Side-chain replacements in a minibinder against Lacticaseibacillus paracasei MobC

Target, the plasmid mobilization relaxosome protein MobC: MIDDNAIIPRIRRVGNLLNQITHTVNLTGTVSRKQVGAVKELVGELSKVLKKHFLERVLALCKTNKSDE

Starting minibinder: SIEKELEAIAKAFEANIDKLIDLVGLIKDKVKKAAKIAKDLKKLRKSFSDLIKVLKKPNPPEAEILEKSHAFRENLFILEASSEELVN

In silico complex, binder last:
């Protein structure tokens, strides 16, 4: 019914990219503007996945209580 | 099962939020507005946990689902707005 495989792999990809940024920051002791931009982009990707694939499903469950059957 | 699917989604998301909180903590001395992001992430994490708890009930009341969904969505919006400030 729900494509959970669209949600979890995308969330995990974000996590892997966060790990890469964290690793580089730990190694260098600094953060670049490019890495700050990447953090912002990863926040946006998480938000998109959760709004589109999680919240829409949750709200749709409320609507299915009114099924014609 | 739906409970197992919800648990897997919750674990994956909360792990990412925790990674974000940790990363923001590492850079907060060098990045203006990082402290705000950490605060927003903690609010988001809590509202997500509240929504998951409702969804895991055997017959979750629609009013609770809607209430917790709106709170979670509001905190997502706040986080998005704060993340835009990171690059400004």
């Amino acid at each position: 019914m729900i494509d959970d495989n669209a949600i979890i792999p995308r969330i995990r990809r974000v996590g892997n990219l966060l790990n890469q940024i964290t690793h580089t920051v730990n190694l260098t002791g600094t953060v670049s503007r490019k890495q700050v931009g990447a953090v912002k982009e990863l926040v946006g990707e998480l938000s998109k996945v959760l709004k589109k694939h999680f919240l829409e499903r949750v709200l749709a469950l409320c609507k299915t209580n009114k099924s014609d059957e | 099962s739906i409970e197992k699917e919800l648990e897997a989604i919750a674990k994956a998301f909360e792990a990412n939020i925790d990674k974000l909180i940790d990363l923001v903590g590492l850079i907060k001395d060098k990045v203006k507005k990082a402290a705000k992001i950490a605060k927003d992430l903690k609010k988001l994490r809590k509202s997500f946990s509240d929504l998951i708890k409702v969804l895991k009930k055997p017959n979750p009341p629609e009013a609770e689902i809607l209430e917790k969904s709106h709170a979670f969505r509001e905190n997502l919006f706040i986080l998005e707005a704060s993340s835009e400030e990171l690059v400004n």

The site is a long, largely hydrophobic surface on the MobC helices. In the starting design, binder helix 1 runs from target D4, I7 and I11 past L18 and T22 to the loop containing V31. Helix 2 meets target F54 and V58, while helix 3 follows the target from C62 back to V36, forming salt bridges with K51 and K40. All structures are computed, and each effect reflects a model's assessment of the interface, not a measurement. Each mutant is compared with the best design up to that point, termed the parent sequence.

Mutant 1. E5N and S69P replace a helix 1 glutamate that lies against target D4 and a helix 3 serine that touches target L59. The pair is predicted to boost binding and enters the parent sequence. N5 has no persistent contact, and P69 only grazes target L55, L59 and C62, while binder L6 gains target F54 and binder F13 gains I7 and I11. Relief of repulsion between neighboring carboxylates is a plausible cause, although the two replacements are not tested separately.

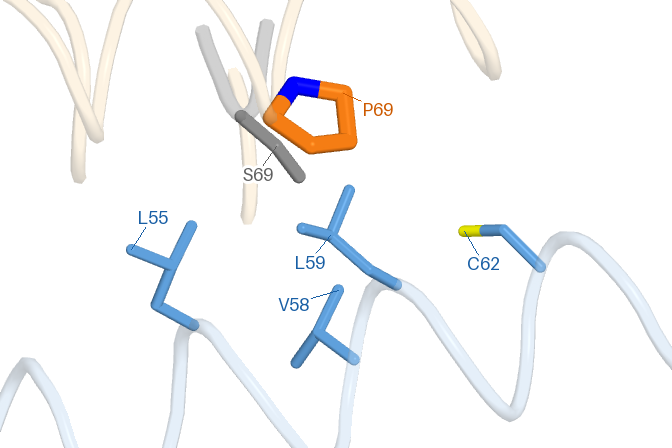
S69P beside target L55, V58, L59 and C62, with the old side chain gray, the new one orange and target residues blue. In every panel, a dashed line is a polar contact in that particular model; a bond that most other predictions lack is treated as absent in the text.

Mutant 2. I9Y, F13N and I17L all lie in helix 1. In the parent sequence, I9 contacts target I7, H53 and F54; F13 sits among target I7, I11, L46, V49, L50 and F54; and I17 just reaches L46. Predicted binding is sharply reduced, and the mutant is discarded. No reliable pose emerges. A small polar asparagine probably cannot fill the hydrophobic pocket of F13, though the other replacements may contribute.

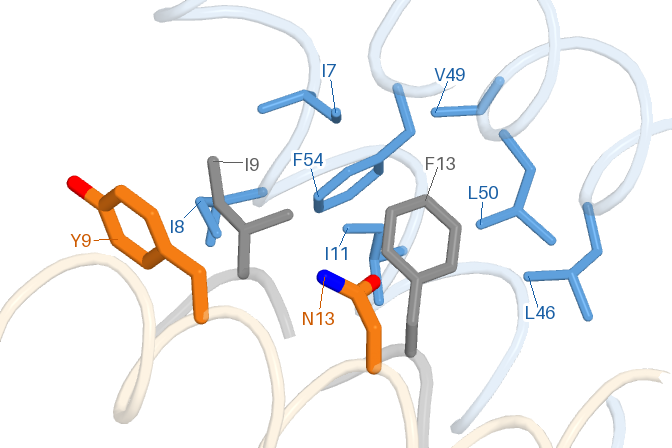
F13N and I9Y laid onto the earlier pose, near target I7, I11, L46, L50 and F54.

Mutant 3. K30L alters a helix 1 lysine that rests on target T30 and V31, and L86Y a helix 3 leucine against target V36, V39 and K40. Predicted binding is essentially unchanged, and the parent sequence stands. The binder adopts a different pose, however: L30 meets target F54 and R57, and Y86 contacts I7, H53, F54 and R57, hydrogen-bonding to H53. The similar ranking therefore says little about how either side chain suits the original site.

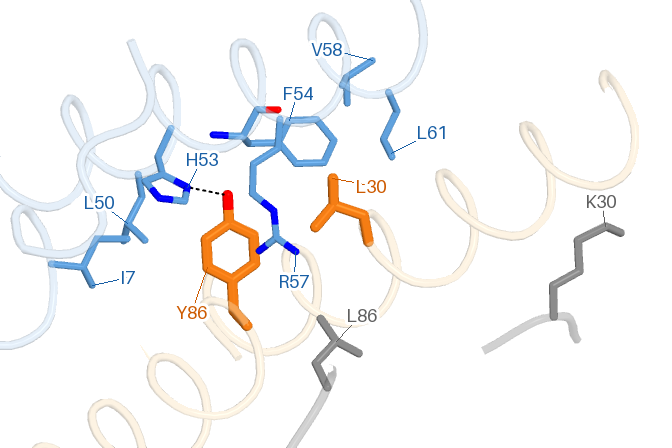
L86Y and K30L near target I7, H53, F54 and R57, with the old binder laid onto the new pose.

Mutant 4. I9K and K19R change two helix 1 residues, the first touching target I7, H53 and F54 and the second target L18 and N19. The calculation strongly disfavors this mutant, so neither replacement is kept. K9 forms a salt bridge with target D4 and R19 hydrogen-bonds to N19, but the former contacts of position 9 disappear, as does the hydrogen bond from binder N16 to the target I11 backbone. The new polar interactions apparently fail to make up for lost hydrophobic packing.

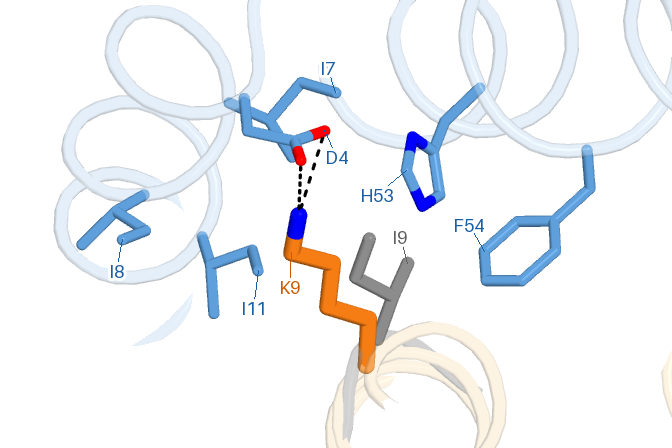
I9K with target D4, I7, I11, H53 and F54.

Mutant 5. L26Y replaces a helix 1 leucine in light contact with target T22, V25 and N26, and E62D shortens a helix 3 residue with no persistent partner. The mutant ranks much worse and is dropped. Neither new side chain engages the target steadily, and binder L6 and L20 lose target F54 and V43, respectively. These contacts do not readily explain so large an effect.

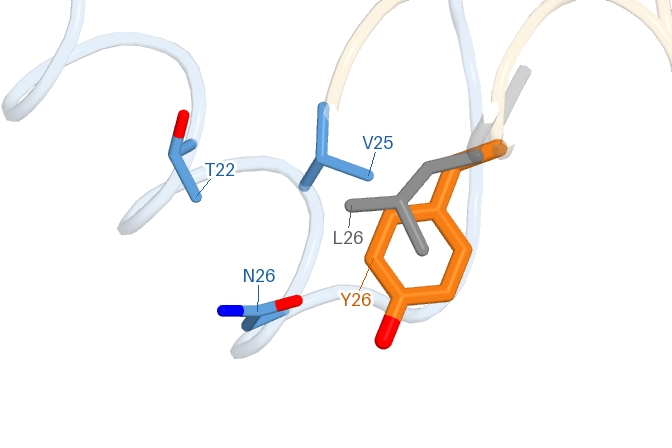
L26Y beside target T22, V25 and N26.

Mutant 6. K30R, V31Q and L51F act on the end of helix 1, the following loop and helix 2. Binder K30 touches target T30 and V31, binder V31 touches target V36, and binder L51 touches target V58. Together they are predicted to impair binding severely and are not retained. The model cannot place the binder with confidence. A polar group facing V36 or extra bulk beside V58 could be responsible.

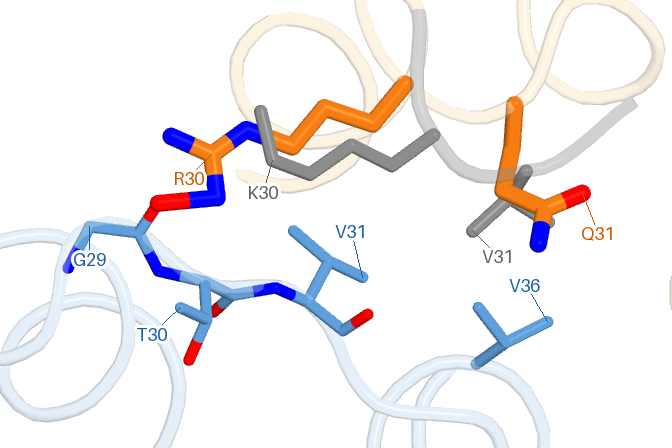
K30R and V31Q near target G29, T30, V31 and V36.

Mutant 7. F13Y adds a hydroxyl to the ring in the pocket around target L50, I27M changes a helix 1 residue lying on target V25 and V31, and E84R reverses the helix 3 charge paired with target K40. The mutant ranks about level with the parent sequence, which is retained. Y13 keeps most of the pocket contacts, M27 reaches target V31, V36 and V39, and R84 scarcely meets K40. Either the salt bridge contributes little or the other replacements offset its loss.

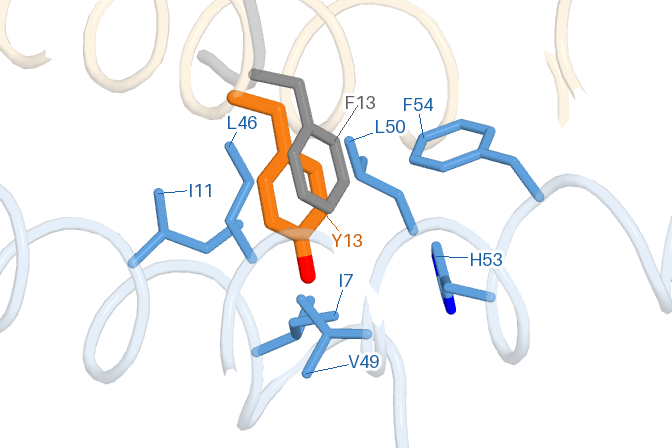
F13Y among target I11, L46, V49, L50, H53 and F54.

Mutant 8. F13M and L20M put methionine in helix 1, at the same pocket and at a position contacting target L18 and V43. Predicted binding is about the same, and neither is adopted. M13 holds target I11, L46, V49 and L50 but not I7 or F54, while M20 extends to L42 and L46. Both sites seem to accept a flexible hydrophobic chain, at least in combination.

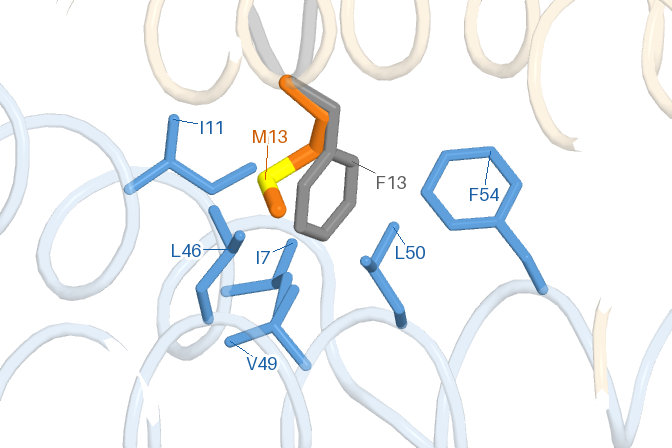
F13M with target I7, I11, L46, V49, L50 and F54.

Mutant 9. F13E places a carboxylate at the pocket position, and R73Q replaces a helix 3 arginine that rests on target L55. The combination is predicted to diminish binding greatly and is set aside. Q73 still touches target L55, but E13 has no lasting contact, and binder A12, L20 and V31 also lose contacts. The cost of burying a charge among nonpolar side chains makes F13E the likelier cause.

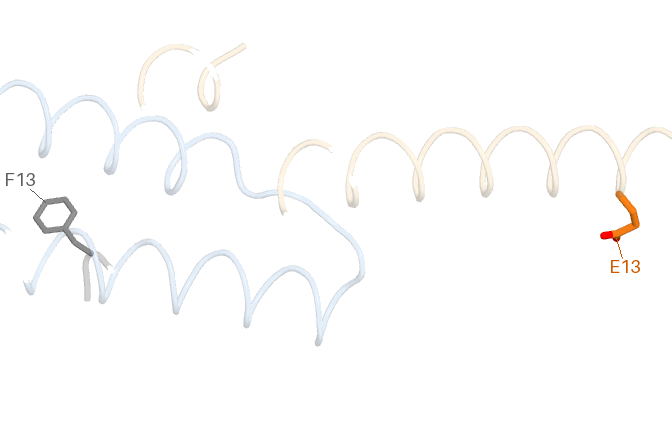
F13E, with the old binder laid onto the new pose and no target residue close enough to draw.

Mutant 10. A12L enlarges a helix 1 residue facing target I11, and L86I reshapes the side chain against target V36, V39 and K40. Predicted binding is improved, and both join the parent sequence. L12 contacts target I11, whereas I86 retains only K40; binder I9 gains target I8 and binder N16 gains L46. Leucine may cover I11 more fully than alanine does, but its contribution is not isolated.

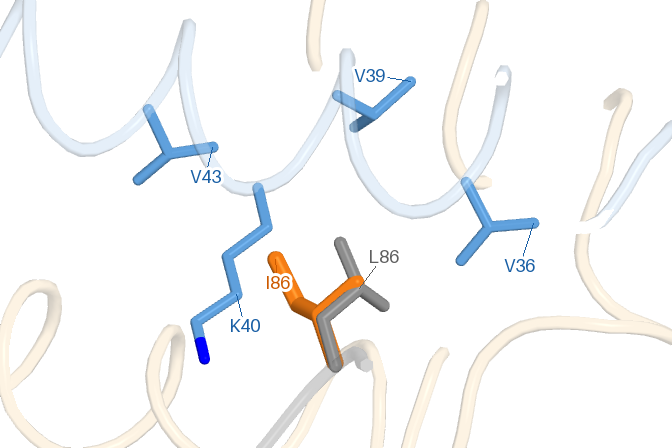
L86I beside target V36, V39, K40 and V43.

Mutant 11. I2P, at the start of helix 1, and F77D, in helix 3, replace residues with no regular target contact. The calculation is indifferent to the pair, and the parent sequence stays as it is. P2 remains off the interface, D77 forms a salt bridge with target K51, and binder I9 loses target F54. An added ion pair at the rim may gain little because it competes with water.

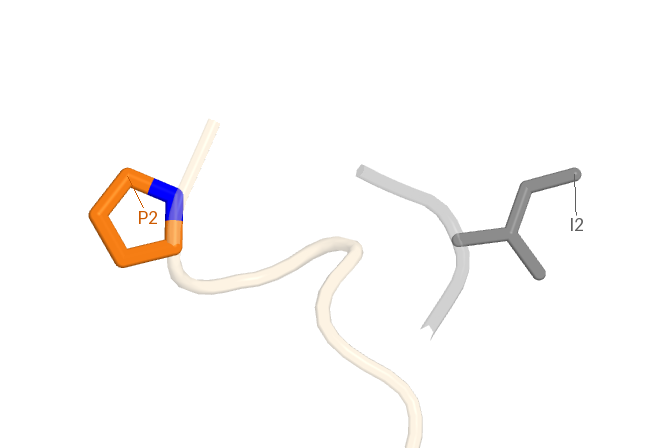
I2P, with the old binder laid onto the new pose and no target residue within drawing distance.

Mutant 12. F13Y at the pocket is now combined with K30Q, where the lysine touches target V31, and L55I, where the helix 2 leucine touches target V58. This mutant is favored by the calculation and becomes the parent sequence. Y13 lies against target I11, V49, L50 and F54 and hydrogen-bonds to H53 and the V49 backbone. Q30 hydrogen-bonds to the backbone of target G29 and V31, and I55 adds target L61. Polar groups that find partners while hydrophobic packing persists may explain the gain. F13Y cannot be credited alone, since mutant 7 carries it without these hydrogen bonds or any net benefit.

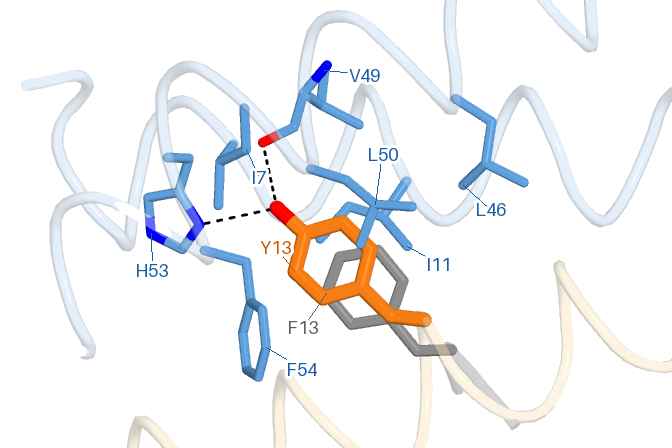
F13Y with target I11, V49, L50, H53 and F54.

Mutant 13. I17V shortens a helix 1 residue against target L50, while R73Y and L79F introduce rings where helix 3 meets target L55 and V43, respectively. Predicted binding is drastically reduced, and the replacements are discarded. With no dependable pose the cause is uncertain, but the rings may crowd the closely apposed helices.

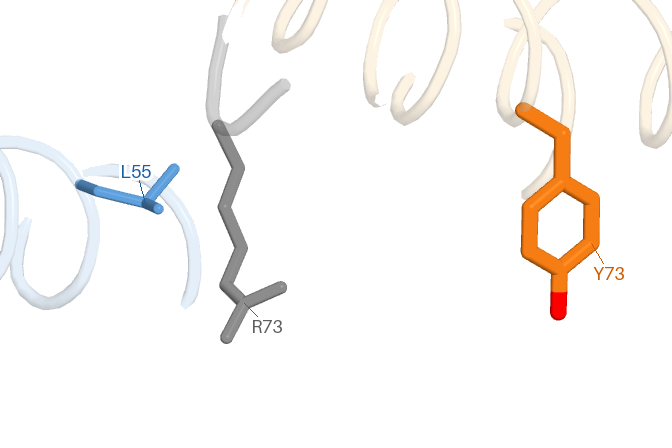
R73Y laid onto the earlier pose, next to target L55.

Mutant 14. Y13Q replaces the hydrogen-bonded ring in the pocket, F48H a helix 2 ring on target L50 and F54, and E84D the partner of target K40. The mutant ranks far worse and is not carried forward. The pose shifts, none of the new side chains keeps a steady contact, and binder I9 loses target D4, I8 and H53. Making two residues beside L50 and F54 more polar probably undermines the hydrophobic center of the interface.

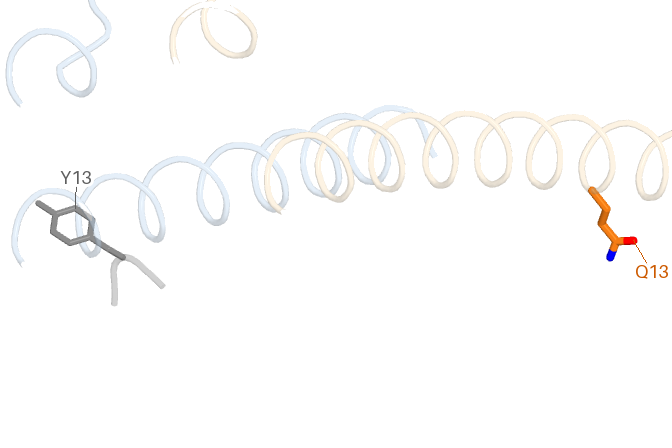
Y13Q, with the old binder laid onto the new pose and no target residue near enough to show.

Mutant 15. L23Y changes a helix 1 leucine nestled against target I21, T22 and V39, and N59L a loop residue that brushes target E69. The pair is strongly disfavored by the calculation, leaving the parent sequence in place. No convincing complex is obtained. Tyrosine may be too large for the space at position 23, although an effect on the loop cannot be excluded.

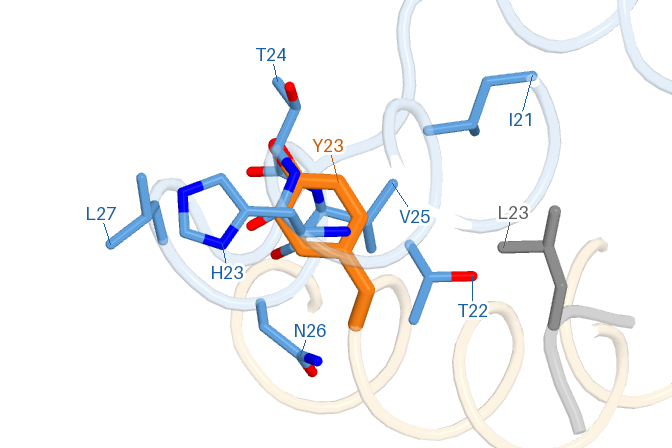
L23Y laid onto the earlier pose, near target I21, T22 and V25.

Mutant 16. A10F in helix 1 and L44F in helix 2 enlarge residues that only skim target F54 and L50, respectively. They are predicted to impair binding substantially and are not kept. Each ring contacts its neighboring target residue, but binder Y13 loses F54 and its hydrogen bonds to V49 and H53. The added bulk appears to displace interactions more useful than those it supplies.

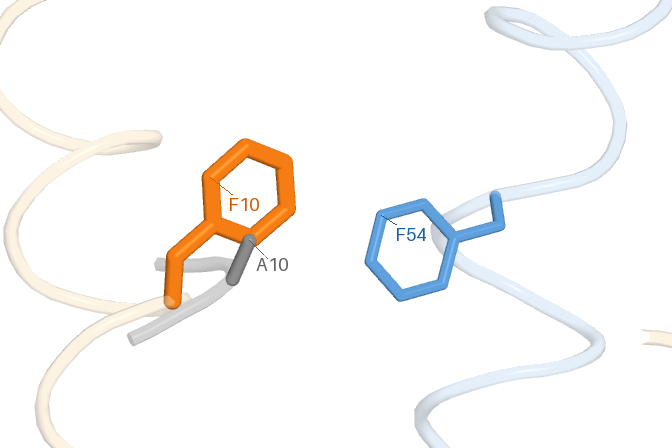
A10F beside target F54.

The best design overall is mutant 12, which carries E5N, A12L, F13Y, K30Q, L55I, S69P and L86I. It ranks far better than the starting design, and its interface is predicted with confidence.

Final minibinder: SIEKNLEAIAKLYEANIDKLIDLVGLIKDQVKKAAKIAKDLKKLRKSFSDLIKVIKKPNPPEAEILEKPHAFRENLFILEASSEEIVN

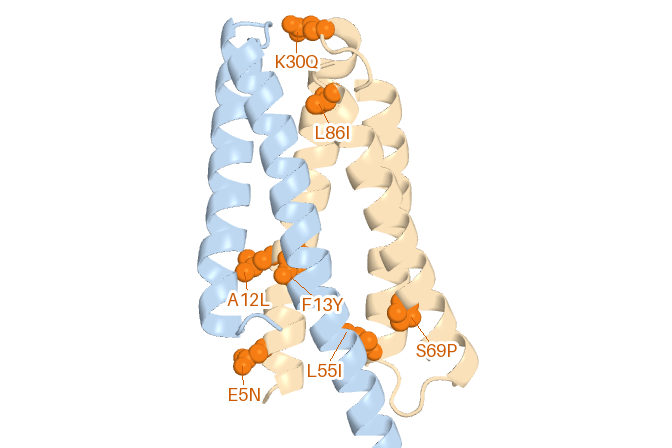
The final complex, with the target pale blue, the binder pale orange and side chains that differ from the start as orange spheres.

The predictions favor a binder that covers the hydrophobic surface around target I11, V49, L50 and F54, although every preference is inferred from combined replacements. Binder position 13 suits a large, mostly nonpolar side chain: tyrosine can add hydrogen bonds, phenylalanine and methionine are accommodated, and every mutant with asparagine, glutamate or glutamine there ranks far worse. Binder I9, F48 and F72 surround this center. Aliphatic residues at binder positions 20, 23, 27 and 79 continue the packing toward target L18, I21, V25 and V43, and those at 51 and 55 cover V58.

At the edges, the favored designs have a neutral residue at binder position 5 near target D4, leucine at 12, proline at 69, isoleucine at 86, and glutamine at 30 to bond with the target's loop backbone. Binder E80 and E84 pair with target K51 and K40, but mutants with new salt bridges show no predicted gain. The calculations argue against trading hydrophobic packing for charge at positions 9 and 13, and suggest caution with aromatic rings at binder positions 9, 10, 23, 26, 44, 51, 73 and 79, which occur only in strongly disfavored mutants.